Reading an antibody interface on primosomal replication protein N

The surface this antibody covers is a short loop flanked by strands, together with a second loop that carries positive charge. It belongs to primosomal replication protein N from Betaproteobacteria, and the binder is an Fv, a pair of heavy-chain and light-chain variable domains. Every structure and binding effect here is a computational prediction, with no experimental measurement behind it.

Target sequence: MNHFTLTAILVSKDAIRFTPAGIPVMHCQLEHSGQANEVGVARKIQMSVEAIAIGPIQKDLEQMDLGAQAVFEGFLAPKTLRNQRLVFHITHIQLKN

Starting design: VH: EVKLVESGGGLVQPGGSLKLSCATSGFTFSDYLMYWVRQNSEKRLEWVAFISADGAMTFYADIVKGRFTISRDNAKNTLYLQMSRLKSEDTAMYYCTRLQIDGKGPLGGKNRLADWGQGTLVTVSA VL: DIQMTQTTSSLSASLGDRVTISCRASQDIDDELNWYQQKPDGTVKLLIFYTDELESGVPSRFSGSGSGTDYSLTISNLEQEDIATYFCQQFLYVNATFGGGTKLEIL

Backbone model:
Amino acid sequence: MNHFTLTAILVSKDAIRFTPAGIPVMHCQLEHSGQANEVGVARKIQMSVEAIAIGPIQKDLEQMDLGAQAVFEGFLAPKTLRNQRLVFHITHIQLKN
Amino acid sequence: EVKLVESGGGLVQPGGSLKLSCATSGFTFSDYLMYWVRQNSEKRLEWVAFISADGAMTFYADIVKGRFTISRDNAKNTLYLQMSRLKSEDTAMYYCTRLQIDGKGPLGGKNRLADWGQGTLVTVSA
Amino acid sequence: DIQMTQTTSSLSASLGDRVTISCRASQDIDDELNWYQQKPDGTVKLLIFYTDELESGVPSRFSGSGSGTDYSLTISNLEQEDIATYFCQQFLYVNATFGGGTKLEIL
């Protein structure tokens, strides 16, 4: 199973682009700031996450304002066949507030 | 053997129209996405238009949008480009090309124009 | 659009030489970089796709390399039939773009 949930703010989003198969694509950057309990100790986590919305979900991302906070669901995948940098593939967006 | 044969080019005045055809053989045409690509008088290659295998999805380069229409007839194994309101900058050799995609990456994979026709010349003279 | 730059518009070399043709993208294109050969009669064929993969039937003296924004085509042991113009192309998105071409002449 490869499924992740991340509460984050939308920091930037690129213009819509299309794959060579004609599928809509939107890249974005998410920022997460939160805490996790590890071995009984709270650890602050602040990170920037490269993300992408492919297909119908791209419309939901396009409608979000920069600075908005949401719960993002999706999966992790390598950036390319030859680049193992992880990209978060957004499959669902739940706006907060 | 994959074969792409363009036709329909010629000399036309500004504001005129032409319809290009590309007869295909040697592959299952209805399975493949197709492009028109042109080479202008300065020898620069430019994509012109894209059509999906079933014909439902099309994209155009900004410089031709609203003036050109890509279409296909899968029963006849033929790709078309309807050109209208032609300008001198549309003067080019127009190539019919077959797109191949065979990677699994999120943005496509190993995308390429694997097969090209010989081209058909369109001249728009002022 | 992603701009592709081939700064060398023409070059000359001798039979048997090794030449390298450079191509630069205006942004990261994730190895989705192709090379095409256009013969003097205008015929175009694919040589290399995905940076370094040879299309079927292409001689092994052609090779590609690069990553990110910087790519190159190398032709070893030049032969008379290699007289052509070579174009790079990014194909990350549907709006594919080509470099301006590098014309190769053999002395």

Numbering runs sequentially along each chain, without a standard antibody scheme. Binder residues are marked heavy-chain or light-chain, and all others belong to the target.

At the start, Pro20 in the short loop lies against heavy-chain Leu99, Ile101 and Asn111 and light-chain Phe91. Heavy-chain Phe59 and light-chain Tyr93 and Val94 meet Phe18 on the adjoining strand. On the second loop, Arg82 forms salt bridges with light-chain Asp52 and Glu53. Each mutant is made from, and compared with, the best design so far, called the working design.

Do arginine in place of heavy-chain Leu99 and leucine in place of heavy-chain Ile101 push affinity up or down?

Prediction: Neither direction, it seems. The original CDR-H3 side chains both rest on Pro20, and the isoleucine also meets Ala21. The arginine only grazes these residues and the leucine loses steady contact, but heavy-chain Phe50 now settles against Ala21, which may compensate. The working design stays as it is.

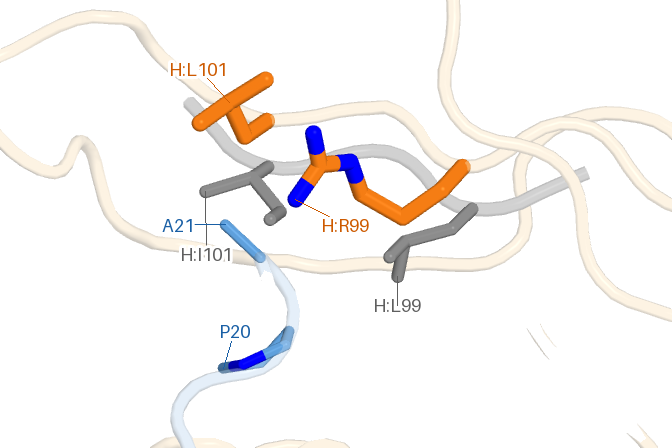
Arginine in place of heavy-chain Leu99 and leucine in place of heavy-chain Ile101 near Pro20 and Ala21, with old side chains gray, new ones orange and target residues blue. In every panel, a dashed line is a polar contact in that particular model; the text goes by what most predictions agree on, which may be fewer bonds.

Do arginine in place of light-chain Gln27 and threonine in place of light-chain Tyr50 improve recognition of the target?

Prediction: No, recognition worsens. In CDR-L1, a hydrogen bond to Arg17 gives way to a positive charge beside a positive charge. In CDR-L2, the small threonine gives up the tyrosine's contact with Leu81 and Arg82, and the salt bridge from light-chain Glu53 disappears too. Either mutation could be costly, and neither is kept.

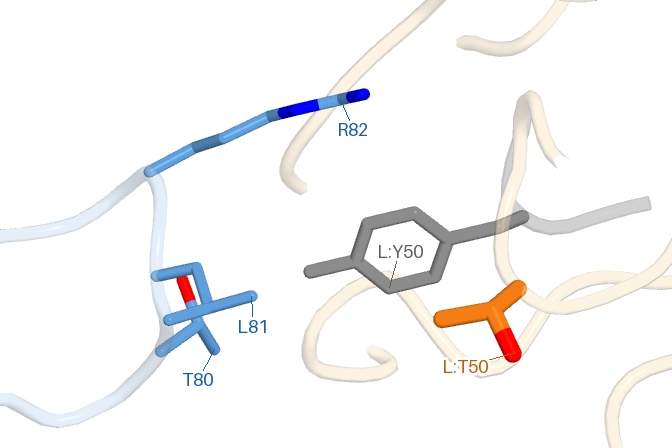
Threonine in place of light-chain Tyr50, with Thr80, Leu81 and Arg82.

How does a mutant with valine in place of heavy-chain Leu107 and glutamate in place of light-chain Asp31 compare with the working design?

Prediction: It outperforms the working design. The aspartate only skims Thr80 and Arg82, whereas glutamate, one carbon longer, hydrogen-bonds to Thr80. The valine trades the leucine's faint contact with Thr19 and Val25 for a faint one with Ile54. The extra reach is a plausible explanation, though the mutations are not tested apart. Both are carried forward.

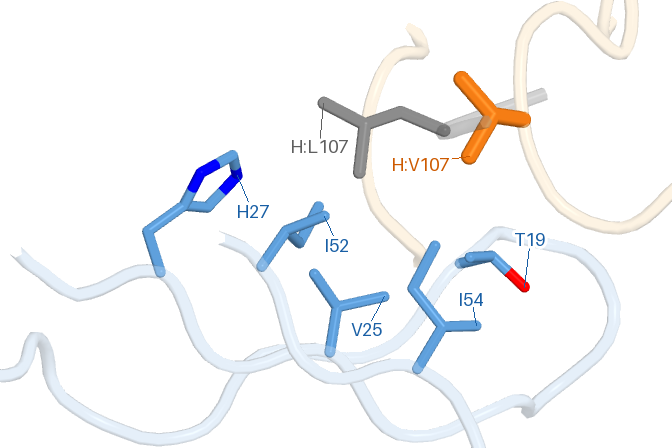
Valine in place of heavy-chain Leu107, with Thr19, Val25 and Ile54 among the target residues.

Does the binder hold on more tightly with leucine in place of heavy-chain Phe50, aspartate in place of heavy-chain Phe59, asparagine in place of light-chain Asp52 and valine in place of light-chain Tyr93?

Prediction: Seemingly not; its grip loosens greatly. The aspartate abandons the phenylalanine's packing on Phe18 and Gly22. The valine still meets Arg17 but loses Phe18 and a hydrogen bond to His27, and the asparagine reduces a salt bridge with Arg82 to a neutral hydrogen bond. The leucine does gain firmer contact with Ala21. Stripping aromatic rings from around Phe18 probably contributes to the loss, and the set is dropped.

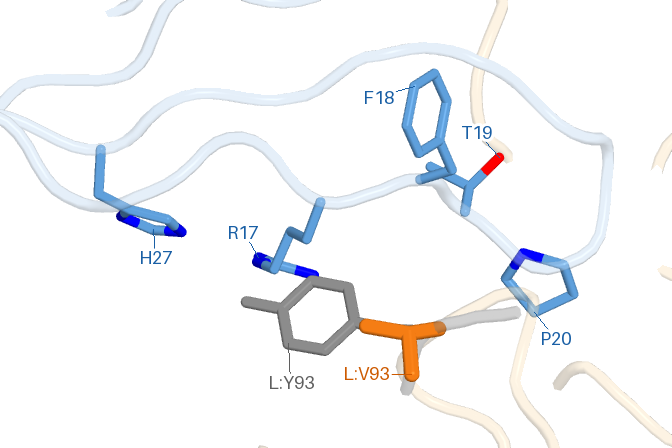
Valine in place of light-chain Tyr93, with Arg17, Phe18 and His27 among the target residues.

Should we expect leucine in place of light-chain Phe91 to leave binding intact, or change it?

Prediction: Change it, for the worse. Both side chains touch Pro20 from CDR-L3, and heavy-chain Phe50 even gains contact with it, so the contacts alone do not explain the decline. Proline often stacks well against an aromatic face, which leucine cannot offer, and that may be the difference. The phenylalanine stays.

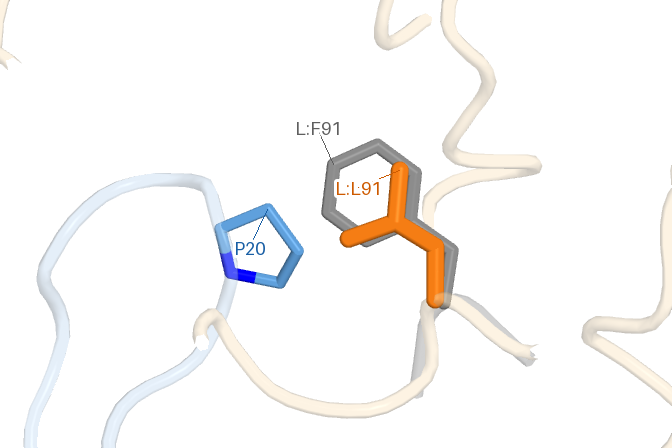
Leucine in place of light-chain Phe91, with Pro20.

Which way does affinity move with aspartate in place of heavy-chain Phe50 and glycine in place of light-chain Asp52?

Prediction: Down. Glycine removes a salt bridge to Arg82, and light-chain Tyr50 loses its packing on that arginine as well. The new aspartate puts a charge beside nonpolar Pro20, where the phenylalanine lightly brushed the loop. A fresh salt bridge between light-chain Asp28 and Lys79 is apparently not enough to offset this, and both mutations are discarded.

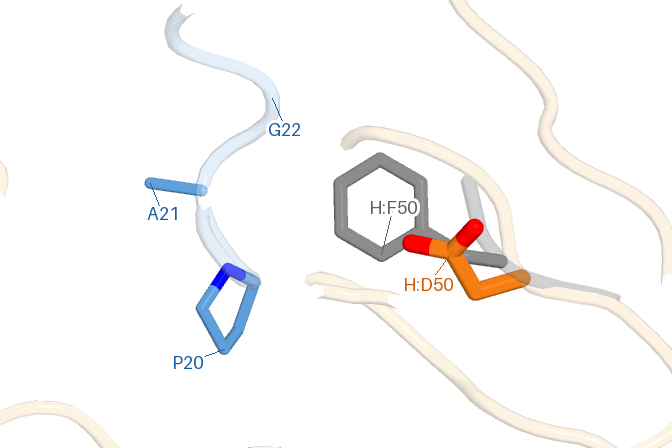
Aspartate in place of heavy-chain Phe50, with Pro20, Ala21 and Gly22.

Is the target recognized better with leucine in place of light-chain Glu31 and tryptophan in place of light-chain Tyr50?

Prediction: No, recognition is far worse. The mutant has no reliable modelled pose, so its contacts cannot be read. Leucine cannot make the glutamate's hydrogen bond to Thr80, and tryptophan may be too bulky for the tyrosine's place against Leu81 and Arg82, but these explanations are conjecture. The working design stands.

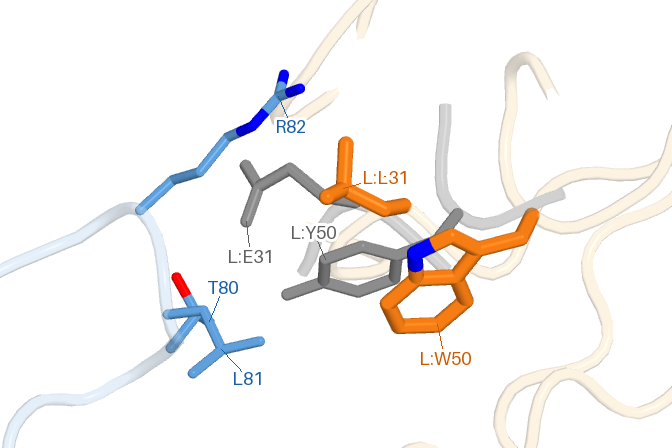
Tryptophan in place of light-chain Tyr50 and leucine in place of light-chain Glu31, with Thr80, Leu81 and Arg82.

How does aspartate in place of heavy-chain Gly105 compare in affinity with the working design?

Prediction: It comes out ahead. Neither residue makes steady contact with the target, so the effect looks indirect. Heavy-chain Tyr35 gains a hydrogen bond to the Pro20 backbone and heavy-chain Phe50 closes onto Ala21 and Gly22, while heavy-chain Pro106 leaves Ile54 and light-chain Tyr93 loses its bond to His27. Replacing a flexible glycine may reshape CDR-H3 and seat the target loop better. The aspartate joins the working design.

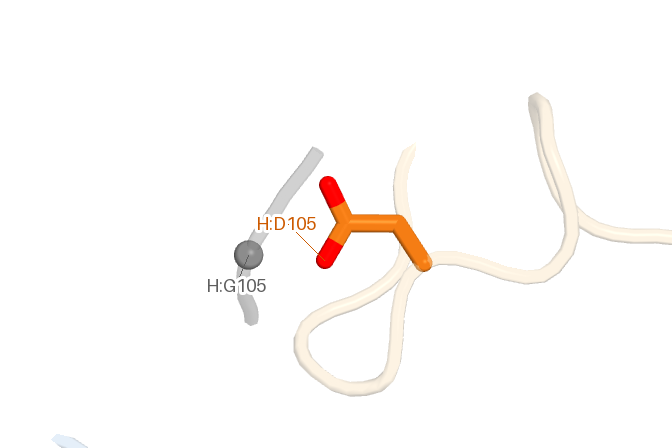
Aspartate in place of heavy-chain Gly105, with the old binder laid onto the new pose and no target residue near enough to draw.

Is the grip tighter with arginine in place of heavy-chain Ser52, leucine in place of heavy-chain Val107, methionine in place of heavy-chain Lys110 and leucine in place of light-chain Phe91?

Prediction: Seemingly not; it is much looser. The heavy-chain leucine adds Ile23 to the valine's contact with Ile54, the methionine skims Leu81 as the lysine did, and the light-chain leucine still meets Pro20. The arginine grazes Ala21, which the serine did not steadily touch. Meanwhile heavy-chain Tyr35 loses its bond to Pro20 and heavy-chain Phe50 shifts from Ala21 and Gly22 to Pro20, suggesting a less well seated loop. None of these mutations is kept.

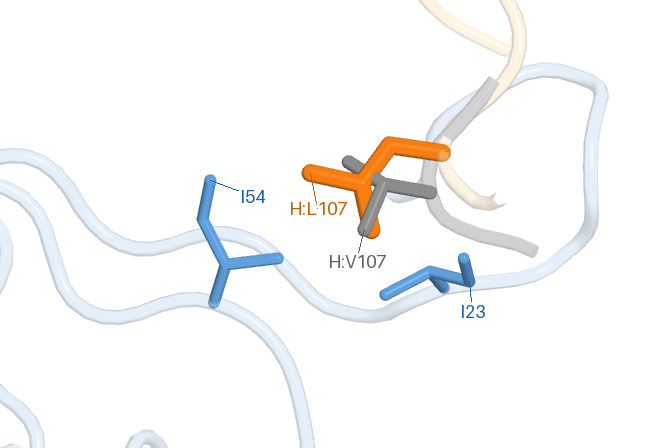
Leucine in place of heavy-chain Val107, with Ile23 and Ile54.

Does binding stay intact or change with just arginine in place of heavy-chain Ser52 and leucine in place of light-chain Phe91?

Prediction: It changes, much for the worse. The arginine again grazes Ala21, the leucine again meets Pro20, and heavy-chain Tyr35 and Phe50 lose the same contacts. This pair is therefore enough for a large decline, and it is dropped. The leucine was already unfavorable alone in an earlier working design, and the long arginine may add crowding.

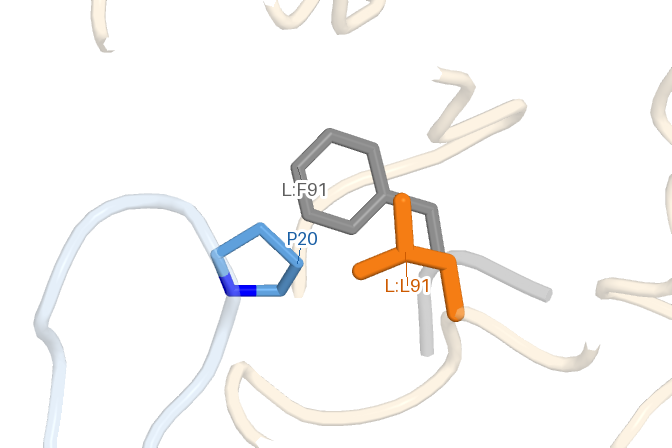
Leucine in place of light-chain Phe91, with Pro20.

Do methionine in place of heavy-chain Pro106 and phenylalanine in place of light-chain Tyr50 raise affinity or lower it?

Prediction: They lower it sharply. The phenylalanine keeps the tyrosine's packing on Leu81 and Arg82 and its backbone hydrogen bond to Arg82, and the methionine loses only the proline's faint touch on Ile23. Those local changes hardly explain the result. Farther away, heavy-chain Tyr35 lets go of Pro20 and heavy-chain Phe50 of Ala21, which may matter more. The working design is unchanged.

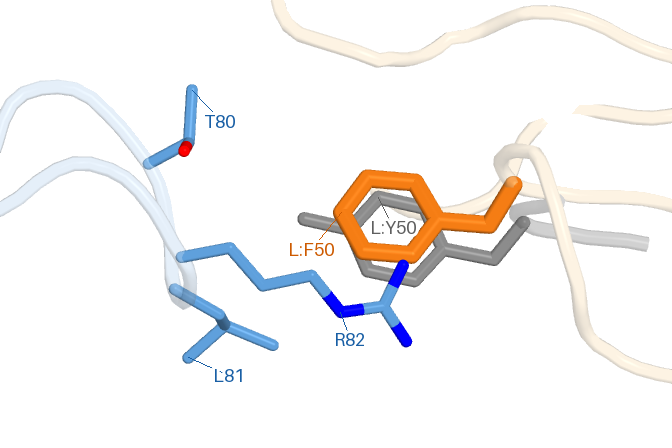
Phenylalanine in place of light-chain Tyr50, with Thr80, Leu81 and Arg82.

Does recognition improve with glutamate in place of heavy-chain Phe59, threonine in place of heavy-chain Asn111, serine in place of light-chain Asp30 and glycine in place of light-chain Tyr93?

Prediction: No, it worsens greatly, and no dependable pose emerges. The original residues cover, in order, Phe18 and Gly22, Pro20, Thr80, and Arg17 and Phe18. As in the earlier mutant that removed both rings beside Phe18, lost nonpolar packing is a reasonable suspect, but no single mutation can be blamed. All are set aside.

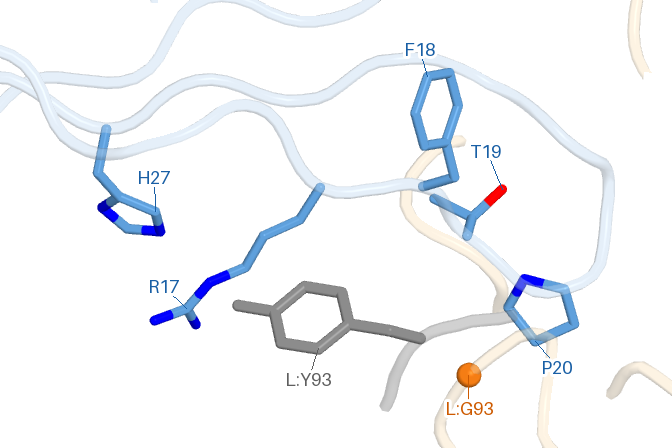
Glycine in place of light-chain Tyr93, with Arg17, Phe18 and His27 among the target residues.

How does a mutant with lysine in place of heavy-chain Tyr35 and phenylalanine in place of light-chain Leu92 measure up to the working design?

Prediction: It falls far short, with a pose too uncertain to interpret. The tyrosine in CDR-H1 hydrogen-bonds to the Pro20 backbone, and the leucine lies at the edge of Thr19 and Pro20. A flexible, charged lysine may substitute poorly, and the larger phenylalanine may not fit. Neither is adopted.

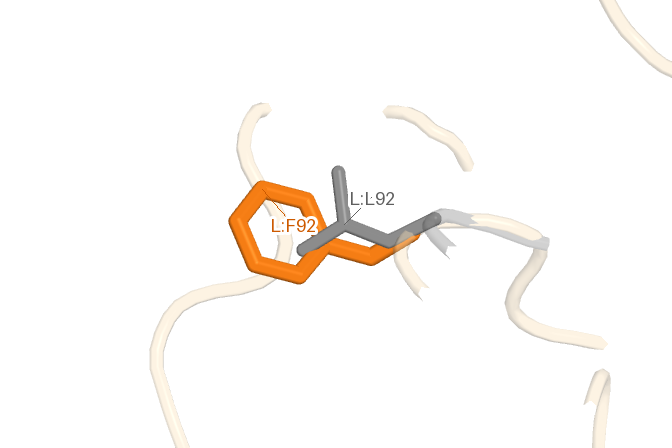
Phenylalanine in place of light-chain Leu92, with the mutant laid onto the earlier design's pose and no target residue near enough to draw.

Does the binder hold on more tightly with histidine in place of heavy-chain Leu33, arginine in place of heavy-chain Met57 and threonine in place of both heavy-chain Gly108 and Gly109?

Prediction: Seemingly yes. The histidine preserves contact with Ala21. The arginine lies on Gly22 as the methionine did and adds a hydrogen bond to its backbone, which a glycine leaves accessible. Where the CDR-H3 glycines made no steady contact, heavy-chain Thr108 brushes Ala21 and heavy-chain Thr109 rests on Leu81. The threonines may also stiffen their loop. The credit belongs to the set, which is carried forward whole.

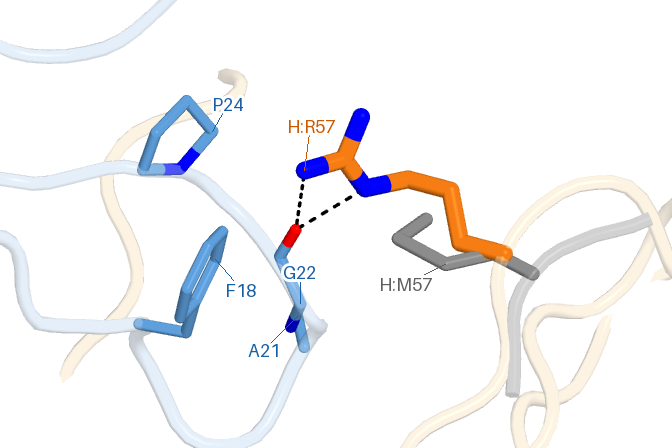
Arginine in place of heavy-chain Met57, with Phe18, Ala21, Gly22 and Pro24.

Should we expect serine in place of heavy-chain Pro106 to preserve binding, or change it?

Prediction: Preserve it, more or less. The proline's slight contact with Ile23 vanishes at no clear cost, suggesting that this position does not strictly need proline. With no gain either, the serine is not taken up.

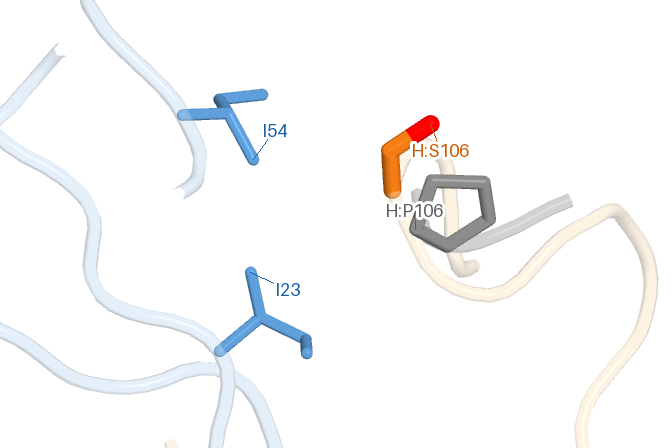
Serine in place of heavy-chain Pro106, with Ile23 and Ile54.

Does affinity go up or down with methionine in place of heavy-chain Arg57, leucine in place of heavy-chain Val107, tyrosine in place of heavy-chain Arg112 and leucine in place of light-chain Phe91?

Prediction: Down. The methionine still touches Gly22 but gives up the backbone hydrogen bond. The heavy-chain leucine keeps contact with Ile54 and the light-chain leucine with Pro20, while the tyrosine, like its predecessor, makes no steady contact. Heavy-chain His33 and Phe50 lose Ala21, and heavy-chain Tyr35 loses its bond to Pro20. These losses seem to outweigh gains at Pro20, Lys79 and Thr80, and the mutant is dropped.

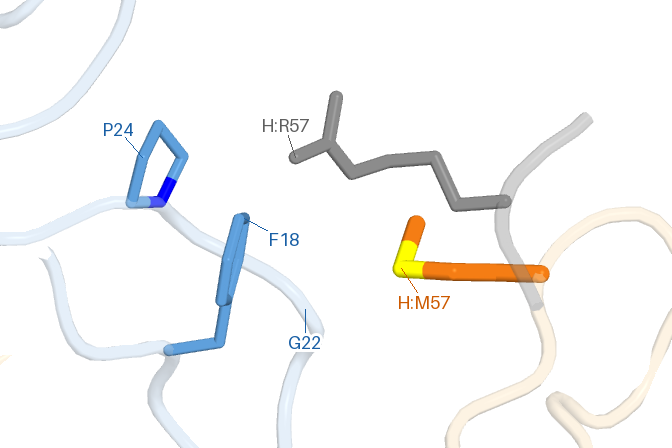
Methionine in place of heavy-chain Arg57, with Phe18, Gly22 and Pro24.

Do glutamine in place of light-chain Glu32 and leucine in place of light-chain Phe91 confer improved recognition?

Prediction: No, recognition worsens. Neither glutamate nor glutamine steadily touches the target. The leucine still meets Pro20, and heavy-chain Ile101 and Phe50 gain contact there, but heavy-chain His33 and Phe50 again leave Ala21 and heavy-chain Tyr35 loses its hydrogen bond. The recurring pattern suggests that the light-chain ring helps position the target loop against the heavy chain. Neither mutation is kept.

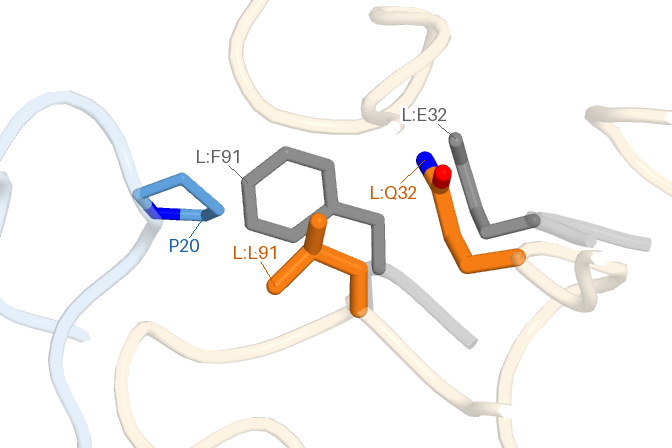
Leucine in place of light-chain Phe91 and glutamine in place of light-chain Glu32, with Pro20.

The best design overall carries heavy-chain His33, Arg57, Asp105, Val107, Thr108 and Thr109 and light-chain Glu31. It is predicted to bind far better than the starting design, with a confidently modelled interface.

Final design: VH: EVKLVESGGGLVQPGGSLKLSCATSGFTFSDYHMYWVRQNSEKRLEWVAFISADGARTFYADIVKGRFTISRDNAKNTLYLQMSRLKSEDTAMYYCTRLQIDGKDPVTTKNRLADWGQGTLVTVSA VL: DIQMTQTTSSLSASLGDRVTISCRASQDIDEELNWYQQKPDGTVKLLIFYTDELESGVPSRFSGSGSGTDYSLTISNLEQEDIATYFCQQFLYVNATFGGGTKLEIL

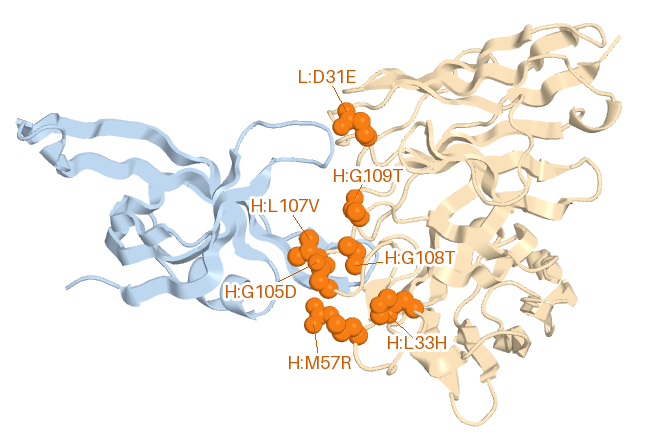
The whole final complex, with the target pale blue, the binder pale orange and side chains that differ from the start as orange spheres.

The predictions favor a close fit around Pro20, Ala21 and Gly22. That means an aromatic ring at light-chain Phe91, the best-supported side-chain preference here, along with packing from heavy-chain His33 and Phe50 and hydrogen bonds to the target backbone from heavy-chain Tyr35 and Arg57. Beside Phe18 they favor the rings of heavy-chain Phe59 and light-chain Tyr93, with light-chain Val94 pairing backbone to backbone.

On the second loop, the favored arrangement is light-chain Tyr50 against Leu81 and Arg82, acidic light-chain Asp52 and Glu53 facing Arg82, and heavy-chain Thr109 and Lys110 on Leu81. In CDR-H3, heavy-chain Val107 supplies nonpolar contact with Ile54, and aspartate is preferred to heavy-chain Gly105 even without touching the target.

The predictions argue against leucine in place of light-chain Phe91. More tentatively, since these mutations come in groups, they also argue against removing the rings around Phe18, replacing light-chain Tyr50, neutralizing light-chain Asp52, putting positive charge beside Arg17, or introducing charge at heavy-chain Tyr35, Phe50 or Ser52.